Researcher: The nanobody covers a largely helical surface, part nonpolar and part acidic, on the phage gp6-like head-tail connector protein from Peptoanaerobacter stomatis. Numbering is sequential along each chain, not an antibody scheme.

Target: MFKVDYSYYKNEYGGKLSEGEFRPLCISACSLVDMYTFNRIKSDNVIDEVKNAVCELVDFINARTDEKIISSEKIGQGSVTYDTKYEKSLDNSAYDIVRKHLIHTGLMYRGK

Starting nanobody: EVQLVESGGGLVQAGGSLRLSCVASGIIISLNFMAWYRQPPGNERDWVATIFGERTYYADSVKGRFTVSRDNAKNTLYLQMNSLEPEDTATYYCWDLYKAIWGQGTLVTVSS

A model of the two together, with the target as the first chain:
């Protein structure tokens, strides 16, 4: 998996999370980028557009973590609720963030 | 507490098939982005496949050969690997997006 440094997030992107908050979310954001780019990103060639996409995804995931924890919290046997609407909204929003940064890079291109 | 336990790895001949399992506890896998990563000897972890709801995504290198699936009753993620090649030799990890945690891994060795 490719990586994005905290120094880039803080100093170039201007992110507000601490390093401890950033690190696990960065792994999640990189996984989403891997998924939408079909594993085309290699650690020796991480362009700025990819770094910016990861940084925006980090902030996006962070903003939604409390919502996910609440909706997935188990409150007795009959209280478990599957929130497929939330999951679908997350996928669509994450895709839009990646597309905004990477649409013109060719990394998301899917041959017909 | 979230735990992911991979199993099903082993030695297999090129052209063969293998099914990996990842048993999850502390999360409901049908509500999460779940992914398979692999780490070839001496290399970084590479994204392989992701499942979310009814959607599945594959790295270009495994598309058409590998199938990710889940069994919600067993809270278990699967990776069906067909037409295995020596390049598929790696430790395979399952991964949960929201908790950003890895399992211990299961070794797959593909002999020619």
């Amino acid at each position: 998996m490719f990586k994005v440094d905290y120094s880039y997030y803080k100093n170039e992107y201007g992110g507000k999370l601490s390093e401890g908050e950033f690190r696990p979310l960065c792994i999640s954001a990189c996984s989403l980028v891997d998924m939408y780019t079909f594993n085309r990103i290699k650690s020796d060639n991480v362009i700025d557009e990819v770094k910016n996409a990861v940084c925006e995804l980090v902030d996006f995931i962070n903003a939604r973590t409390d919502e996910k924890i609440i909706s997935s919290e188990k409150i007795g046997q009959g209280s478990v609720t599957y929130d497929t609407k939330y999951e679908k909204s997350l996928d669509n929003s994450a895709y839009d963030i990646v597309r905004k940064h990477l649409i013109h890079t060719g990394l998301m291109y899917r041959g017909k | 507490e979230v735990q992911l336990v991979e199993s099903g790895g082993g030695l297999v001949q090129a052209g063969g098939s293998l099914r990996l399992s990842c048993v999850a506890s502390g999360i409901i896998i049908s509500l999460n982005f779940m992914a398979w990563y692999r780490q070839p000897p001496g290399n970084e972890r590479d994204w392989v496949a992701t499942i979310f709801g009814e959607r599945t995504y594959y790295a270009d290198s495994v598309k058409g050969r590998f199938t990710v699936s889940r069994d919600n009753a067993k809270n278990t993620l699967y990776l069906q690997m067909n037409s295995l090649e020596p390049e598929d030799t790696a430790t395979y990890y399952c991964w949960d997006l929201y908790k950003a945690i890895w399992g211990q891994g299961t070794l797959v060795t593909v002999s020619s």

Modeller: All structures and binding changes here are computed, not measured. Each variant is compared with the reference, the best design so far. Substituted residues are the binder's; the residues they touch are the target's.

Researcher: What about F52Y/R55Y/Y57F in CDR2? Phe52 rests on Glu87 and Asp91, Arg55 bonds to Asp91 and Asn92, and Tyr57 covers Met35 and Tyr36.

Modeller: The modelled interaction gets weaker, with no reliable pose. Losing Arg55's salt bridge to Asp91 may contribute.

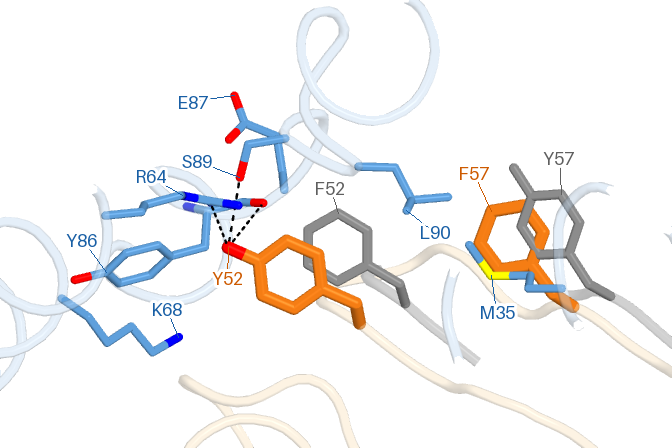
F52Y and Y57F near target Met35 and Glu87, with old side chains gray, new ones orange and target residues blue. These views use one predicted model apiece and draw its polar contacts as dashes; the text counts only contacts that most of the models share.

Researcher: And T50N/F52Y/L97M? Besides Phe52, this changes Thr50, against Met35, and CDR3's Leu97, against Ser28 and Leu32.

Modeller: It is expected to be a much weaker binder. Its placement is uncertain, but polar asparagine may suit Met35 poorly.

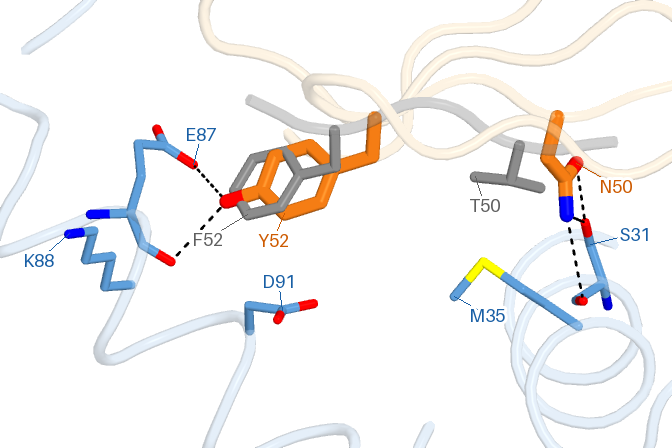
F52Y and T50N with target Met35, Glu87 and Asp91.

Researcher: T50S/F52K/Y57K replaces two Met35 contacts and the ring beside Glu87 and Asp91. What happens?

Modeller: The modelled interface deteriorates, and no dependable pose emerges. Lysines could complement the acids, but probably cannot replace the rings' packing.

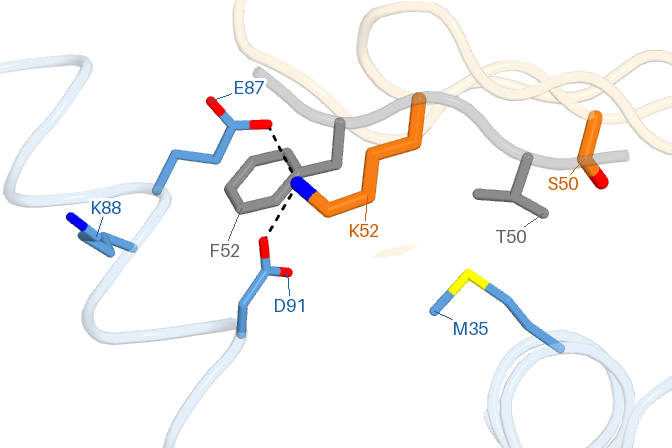
F52K and T50S with target Met35, Glu87 and Asp91.

Researcher: F33Y/F52Y/Y57N alters those two rings plus CDR1's Phe33, which touches Leu32, Met35 and Leu90.

Modeller: That is expected to be a weaker binder. Without a trustworthy pose, I can only suspect that asparagine covers Met35 less well.

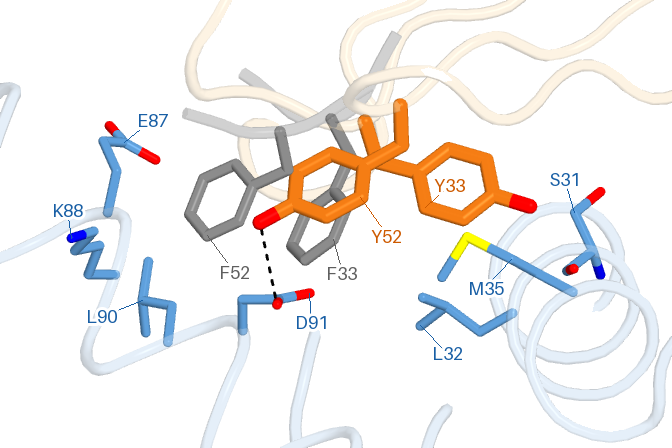
F33Y and F52Y with target Leu32, Met35 and Glu87.

Researcher: How about L31F/Y58I/L97E? Leu31 grazes Asp83 and Glu87, Tyr58 brushes Phe38, and Leu97 lies against Leu32.

Modeller: The modelled interaction gets much weaker, with no settled pose. A charge beside nonpolar Leu32 is plausibly costly.

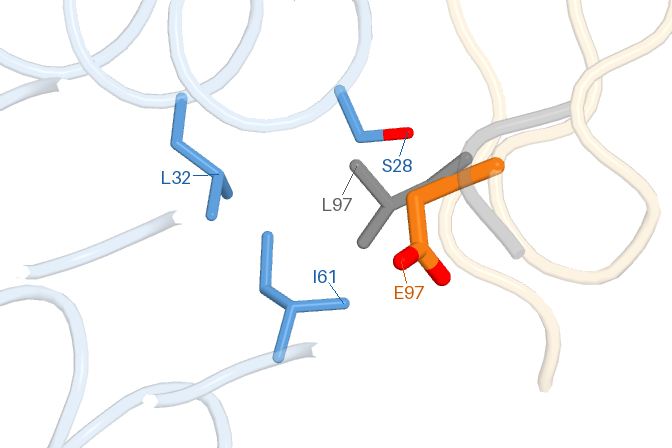
L97E laid onto the reference pose, near target Ser28 and Leu32.

Researcher: R55Q/Y57F/L97A changes residues contacting Asp91, Met35 and Leu32, respectively.

Modeller: The modelled interface deteriorates. The pose is unresolved, though glutamine cannot form a salt bridge and alanine offers little packing.

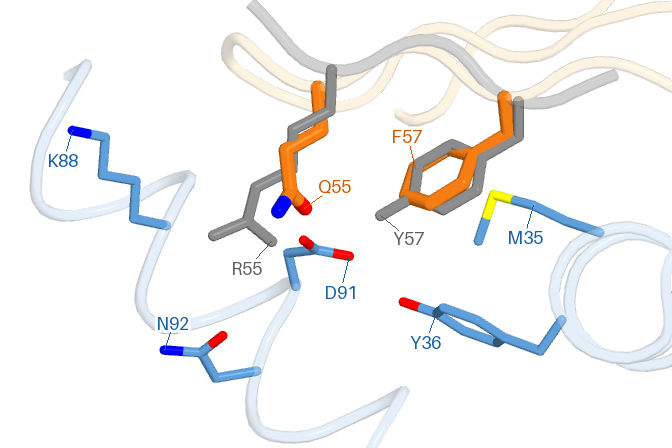
Y57F and R55Q with target Met35, Tyr36 and Asp91.

Researcher: What does L31Y do alone, where leucine only skims Asp83 and Glu87?

Modeller: The modelled interaction is essentially unchanged. Tyrosine reaches Tyr82 and Glu87, apparently without net benefit, so leucine stays.

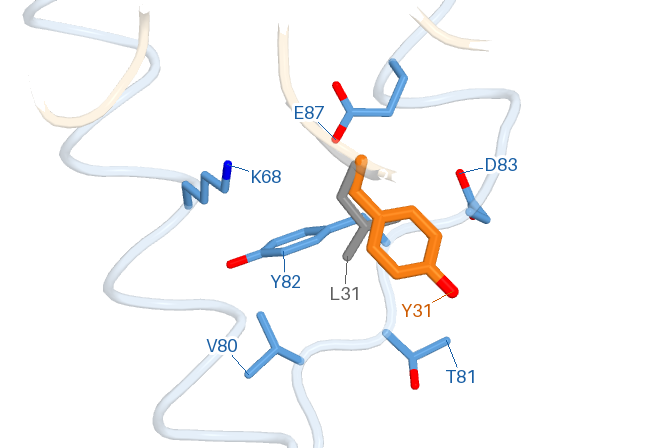
L31Y with target Tyr82, Asp83 and Glu87.

Researcher: And I28T/N32R/Y98D? Ile28 has no lasting contact, Asn32 grazes Glu87, and Tyr98 rests on Leu90.

Modeller: The modelled interface holds about level, and the starting design remains the reference. Arg32 and Asp98 both hydrogen-bond to Tyr82, perhaps offset by lost packing on Leu90, Asp91 and Tyr36.

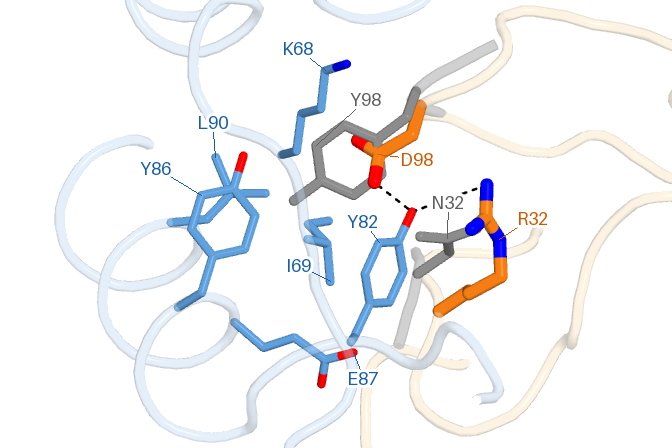
Y98D and N32R with target Tyr82, Glu87 and Leu90.

Researcher: What about F52W, at the ring lying on Glu87 and Asp91?

Modeller: It is expected to be a stronger binder and becomes the reference. Tryptophan additionally reaches Leu32, Met35, Leu90 and Ala94, and hydrogen-bonds to Glu87. Its larger ring likely fills the nonpolar patch while its NH serves the acid. The pose shifts, and binder Tyr57 now hydrogen-bonds to target Asp91.

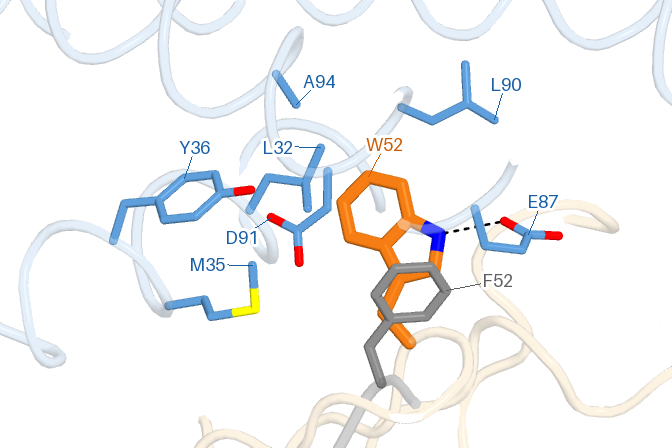
F52W with target Leu32, Met35, Glu87 and Leu90.

Researcher: In A35K/Y57I/L97S, Ala35 is just within reach of Ser31, Tyr57 contacts Met35 and Asp91, and Leu97 touches Ser28.

Modeller: The modelled interface deteriorates sharply, leaving no credible pose. Lysine may be too large for alanine's space, and both other side chains shrink.

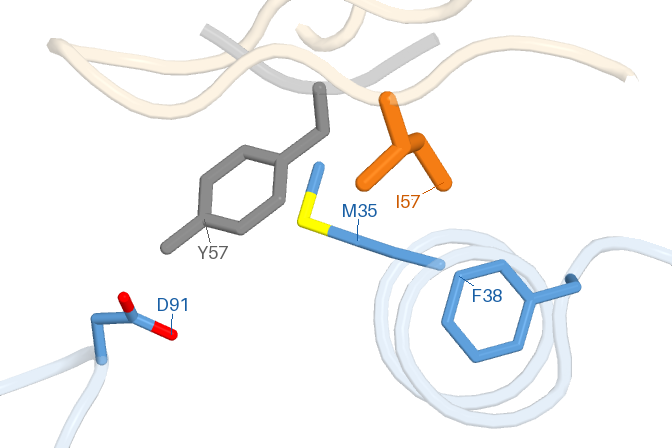
Y57I with target Met35, Phe38 and Asp91.

Researcher: And F33Y/R55F/A100I? Phe33 sits on Leu32, Arg55 pairs with Asp91, and Ala100 meets Pro24.

Modeller: That is expected to be a far weaker binder. Its position is unclear, but removing the salt bridge is again a suspect.

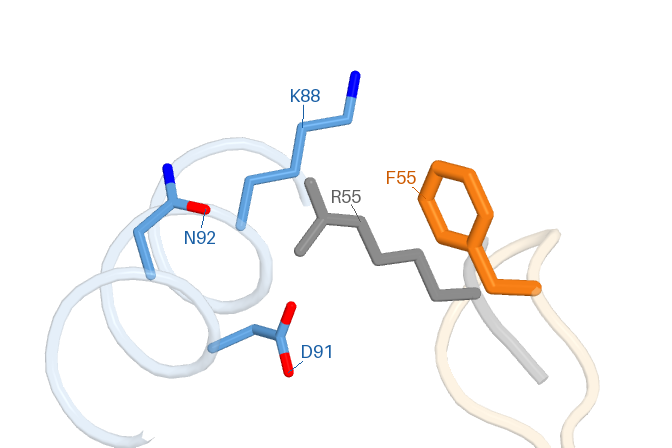
R55F with target Lys88, Asp91 and Asn92.

Researcher: Y57F alone takes the hydroxyl off the ring that covers Met35 and bonds to Asp91.

Modeller: The modelled interaction gets much weaker, and the pose becomes unreliable. That hydrogen bond probably matters in this reference.

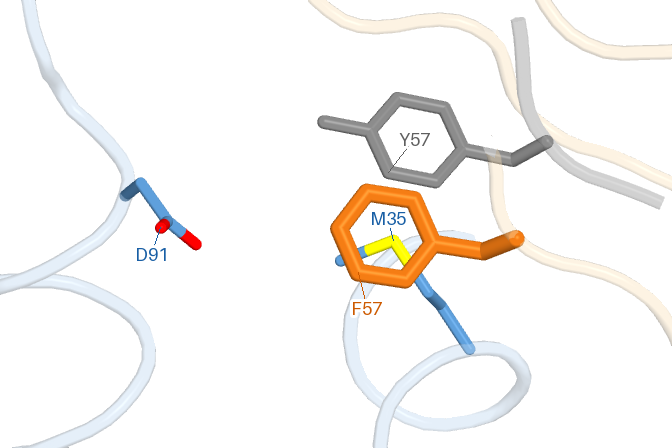
Y57F with target Met35 and Asp91.

Researcher: What about L31I/F33Y/Y57F? Leu31 now has no stable contact, Phe33 touches Leu32, and Tyr57 still meets Met35 and Asp91.

Modeller: The modelled interface improves, and all three substitutions carry forward. In a shifted pose, Ile31 lies against Asp83 and Glu87, and Phe57 keeps Met35. Tyr33 covers Leu32 and Met35 and hydrogen-bonds to Ser31, including its backbone. These gains may compensate for Y57F, but F33Y also appears in variants predicted to be weaker, so the combination gets the credit.

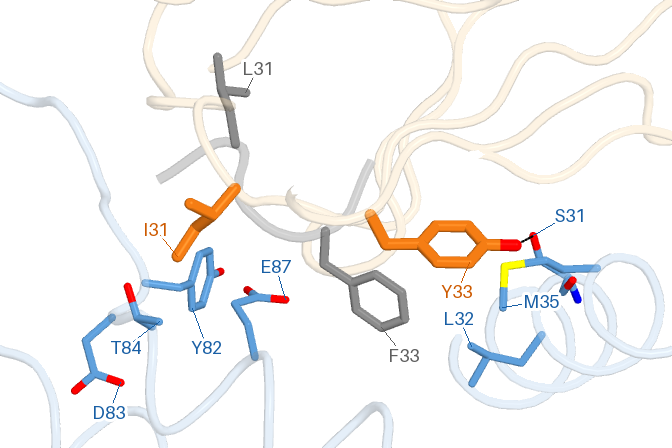
F33Y and L31I with target Ser31, Met35, Asp83 and Glu87.

Researcher: I31P/Y33W/Y58I changes those residues at Asp83 and Ser31, plus Tyr58, which brushes Phe38.

Modeller: The modelled interaction gets far weaker. Pro31 loses steady contact, Ile58 merely grazes Arg110, and Trp33 retains only Leu32. Tryptophan lacks tyrosine's hydroxyl, which likely explains the missing Ser31 bonds.

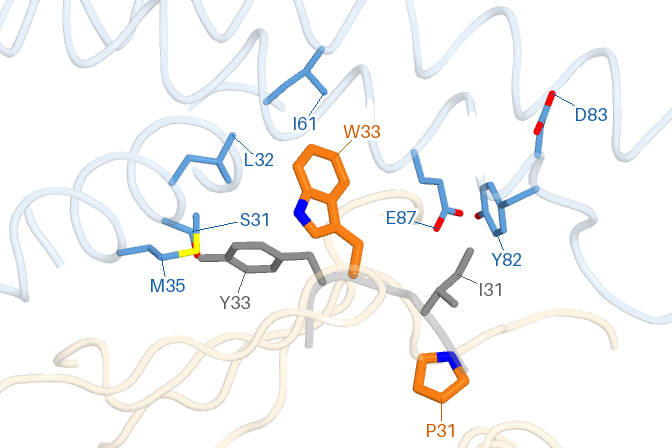
Y33W and I31P with target Ser31, Leu32 and Asp83.

Researcher: And I28T/W52Y/L97I? Ile28 now touches Ser79 and bonds to Val80's backbone, Trp52 spans the nonpolar patch, and Leu97 meets Ser28 and Leu32.

Modeller: It is expected to be a weaker binder. Thr28 disengages, while Ile97 stays on Leu32. Tyr52 contacts Glu87 and Lys88 but leaves the patch, probably the main cost. As the pose moves, binder Tyr33 also loses its bonds to target Ser31.

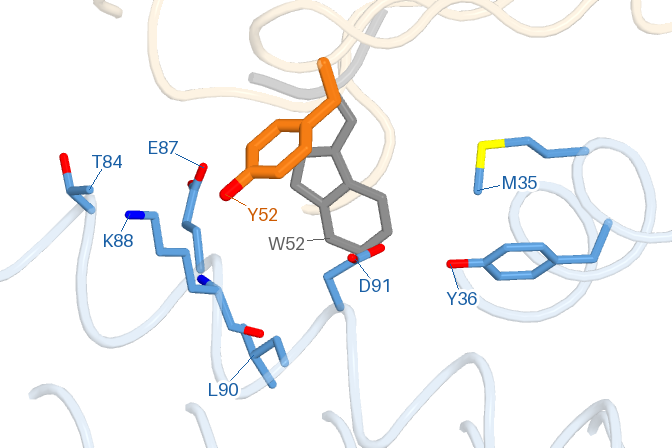
W52Y with target Met35, Glu87, Lys88 and Leu90.

Researcher: In I31L/F57M/Y98H, Ile31 touches Asp83 and Glu87, and Phe57 covers Met35. Tyr98 lies on Tyr82 and Leu90 and bonds to Glu87.

Modeller: The modelled interface deteriorates greatly, without a convincing pose. Histidine may be too short to keep tyrosine's contacts.

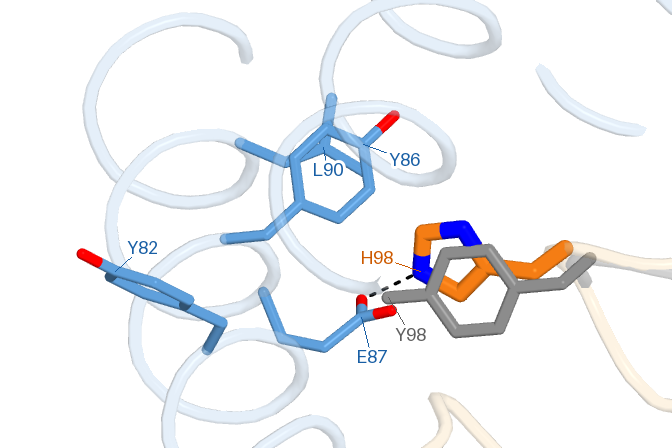
Y98H with target Tyr82, Glu87 and Leu90.

Researcher: How about I28T/N32R/Y58Q? Ile28 meets Ser79 and Val80, Asn32 skims Tyr82 and Glu87, and Tyr58 brushes Phe38.

Modeller: The modelled interaction gets stronger, making this the reference. Gln58's backbone hydrogen-bonds to Arg110, which binder Lys63 now also rests against. Yet Thr28 loses contact and Arg32 approaches the like-charged Lys68, so the contacts explain the gain poorly.

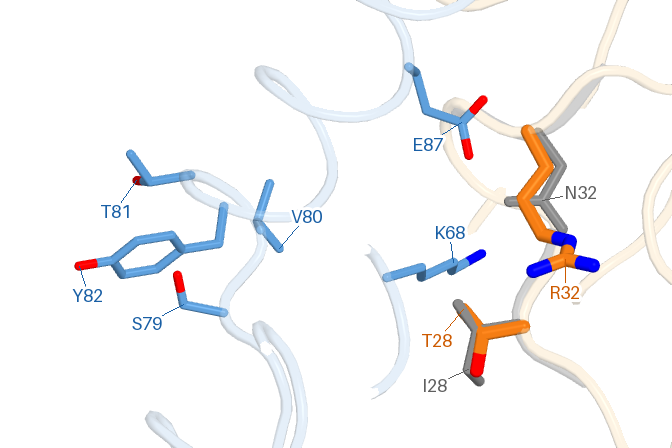
I28T and N32R with target Lys68, Val80 and Tyr82.

Researcher: And T50S/W52Y/R55M? Thr50 and Trp52 both touch Met35, and Arg55 pairs with Asp91.

Modeller: That is expected to be a much weaker binder. No firm pose emerges; reduced packing and the lost salt bridge could both contribute.

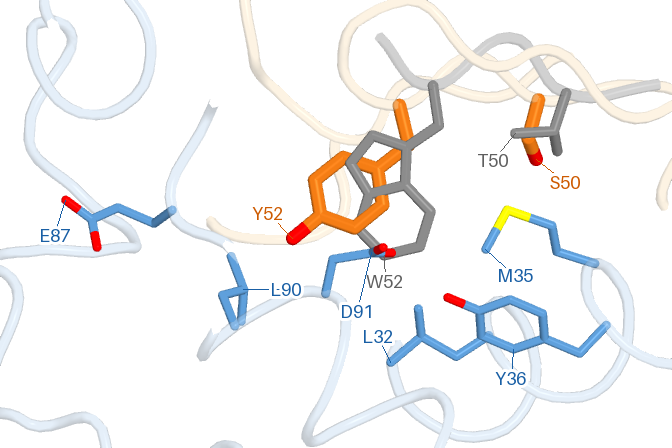
W52Y and T50S with target Leu32, Met35 and Asp91.

Researcher: Which design comes out best?

Modeller: The one carrying I28T/L31I/N32R/F33Y/F52W/Y57F/Y58Q. It is expected to be a far stronger binder than the start, with moderate confidence in its interface.

Final nanobody: EVQLVESGGGLVQAGGSLRLSCVASGITISIRYMAWYRQPPGNERDWVATIWGERTFQADSVKGRFTVSRDNAKNTLYLQMNSLEPEDTATYYCWDLYKAIWGQGTLVTVSS

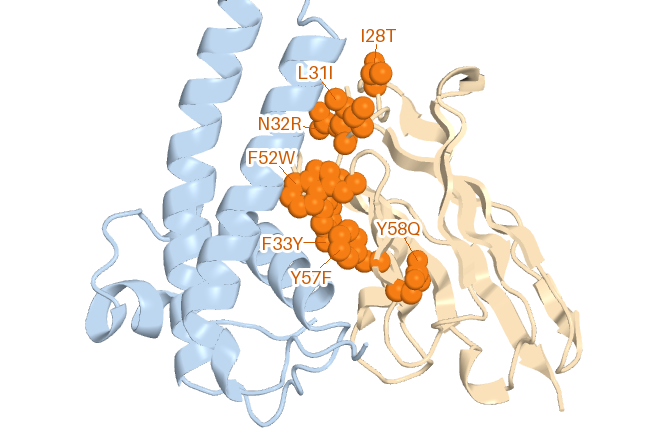
The final complex, target pale blue and binder pale orange, with side chains that differ from the start as orange spheres.

Researcher: So what does this target want?

Modeller: The predictions favor covering its Leu32, Met35 and Leu90 with large rings that also hydrogen-bond to neighbouring polar groups. Tryptophan at binder position 52, reaching target Glu87, has the clearest support. Tyrosine at 33, bonding to target Ser31, and isoleucine at 31, beside target Asp83, are favored in combination.

They also favor keeping the binder's Arg55 for target Asp91, Thr50 and a ring at 57 for Met35, and Leu97 for Leu32, though that evidence comes mostly from grouped substitutions. The binder's framework Tyr37, Trp47 and Asp60 add contacts that no variant tests.

The predictions argue against a smaller residue at binder position 52, a charged or small one at 97, and removing the hydroxyl at 57 without accompanying changes.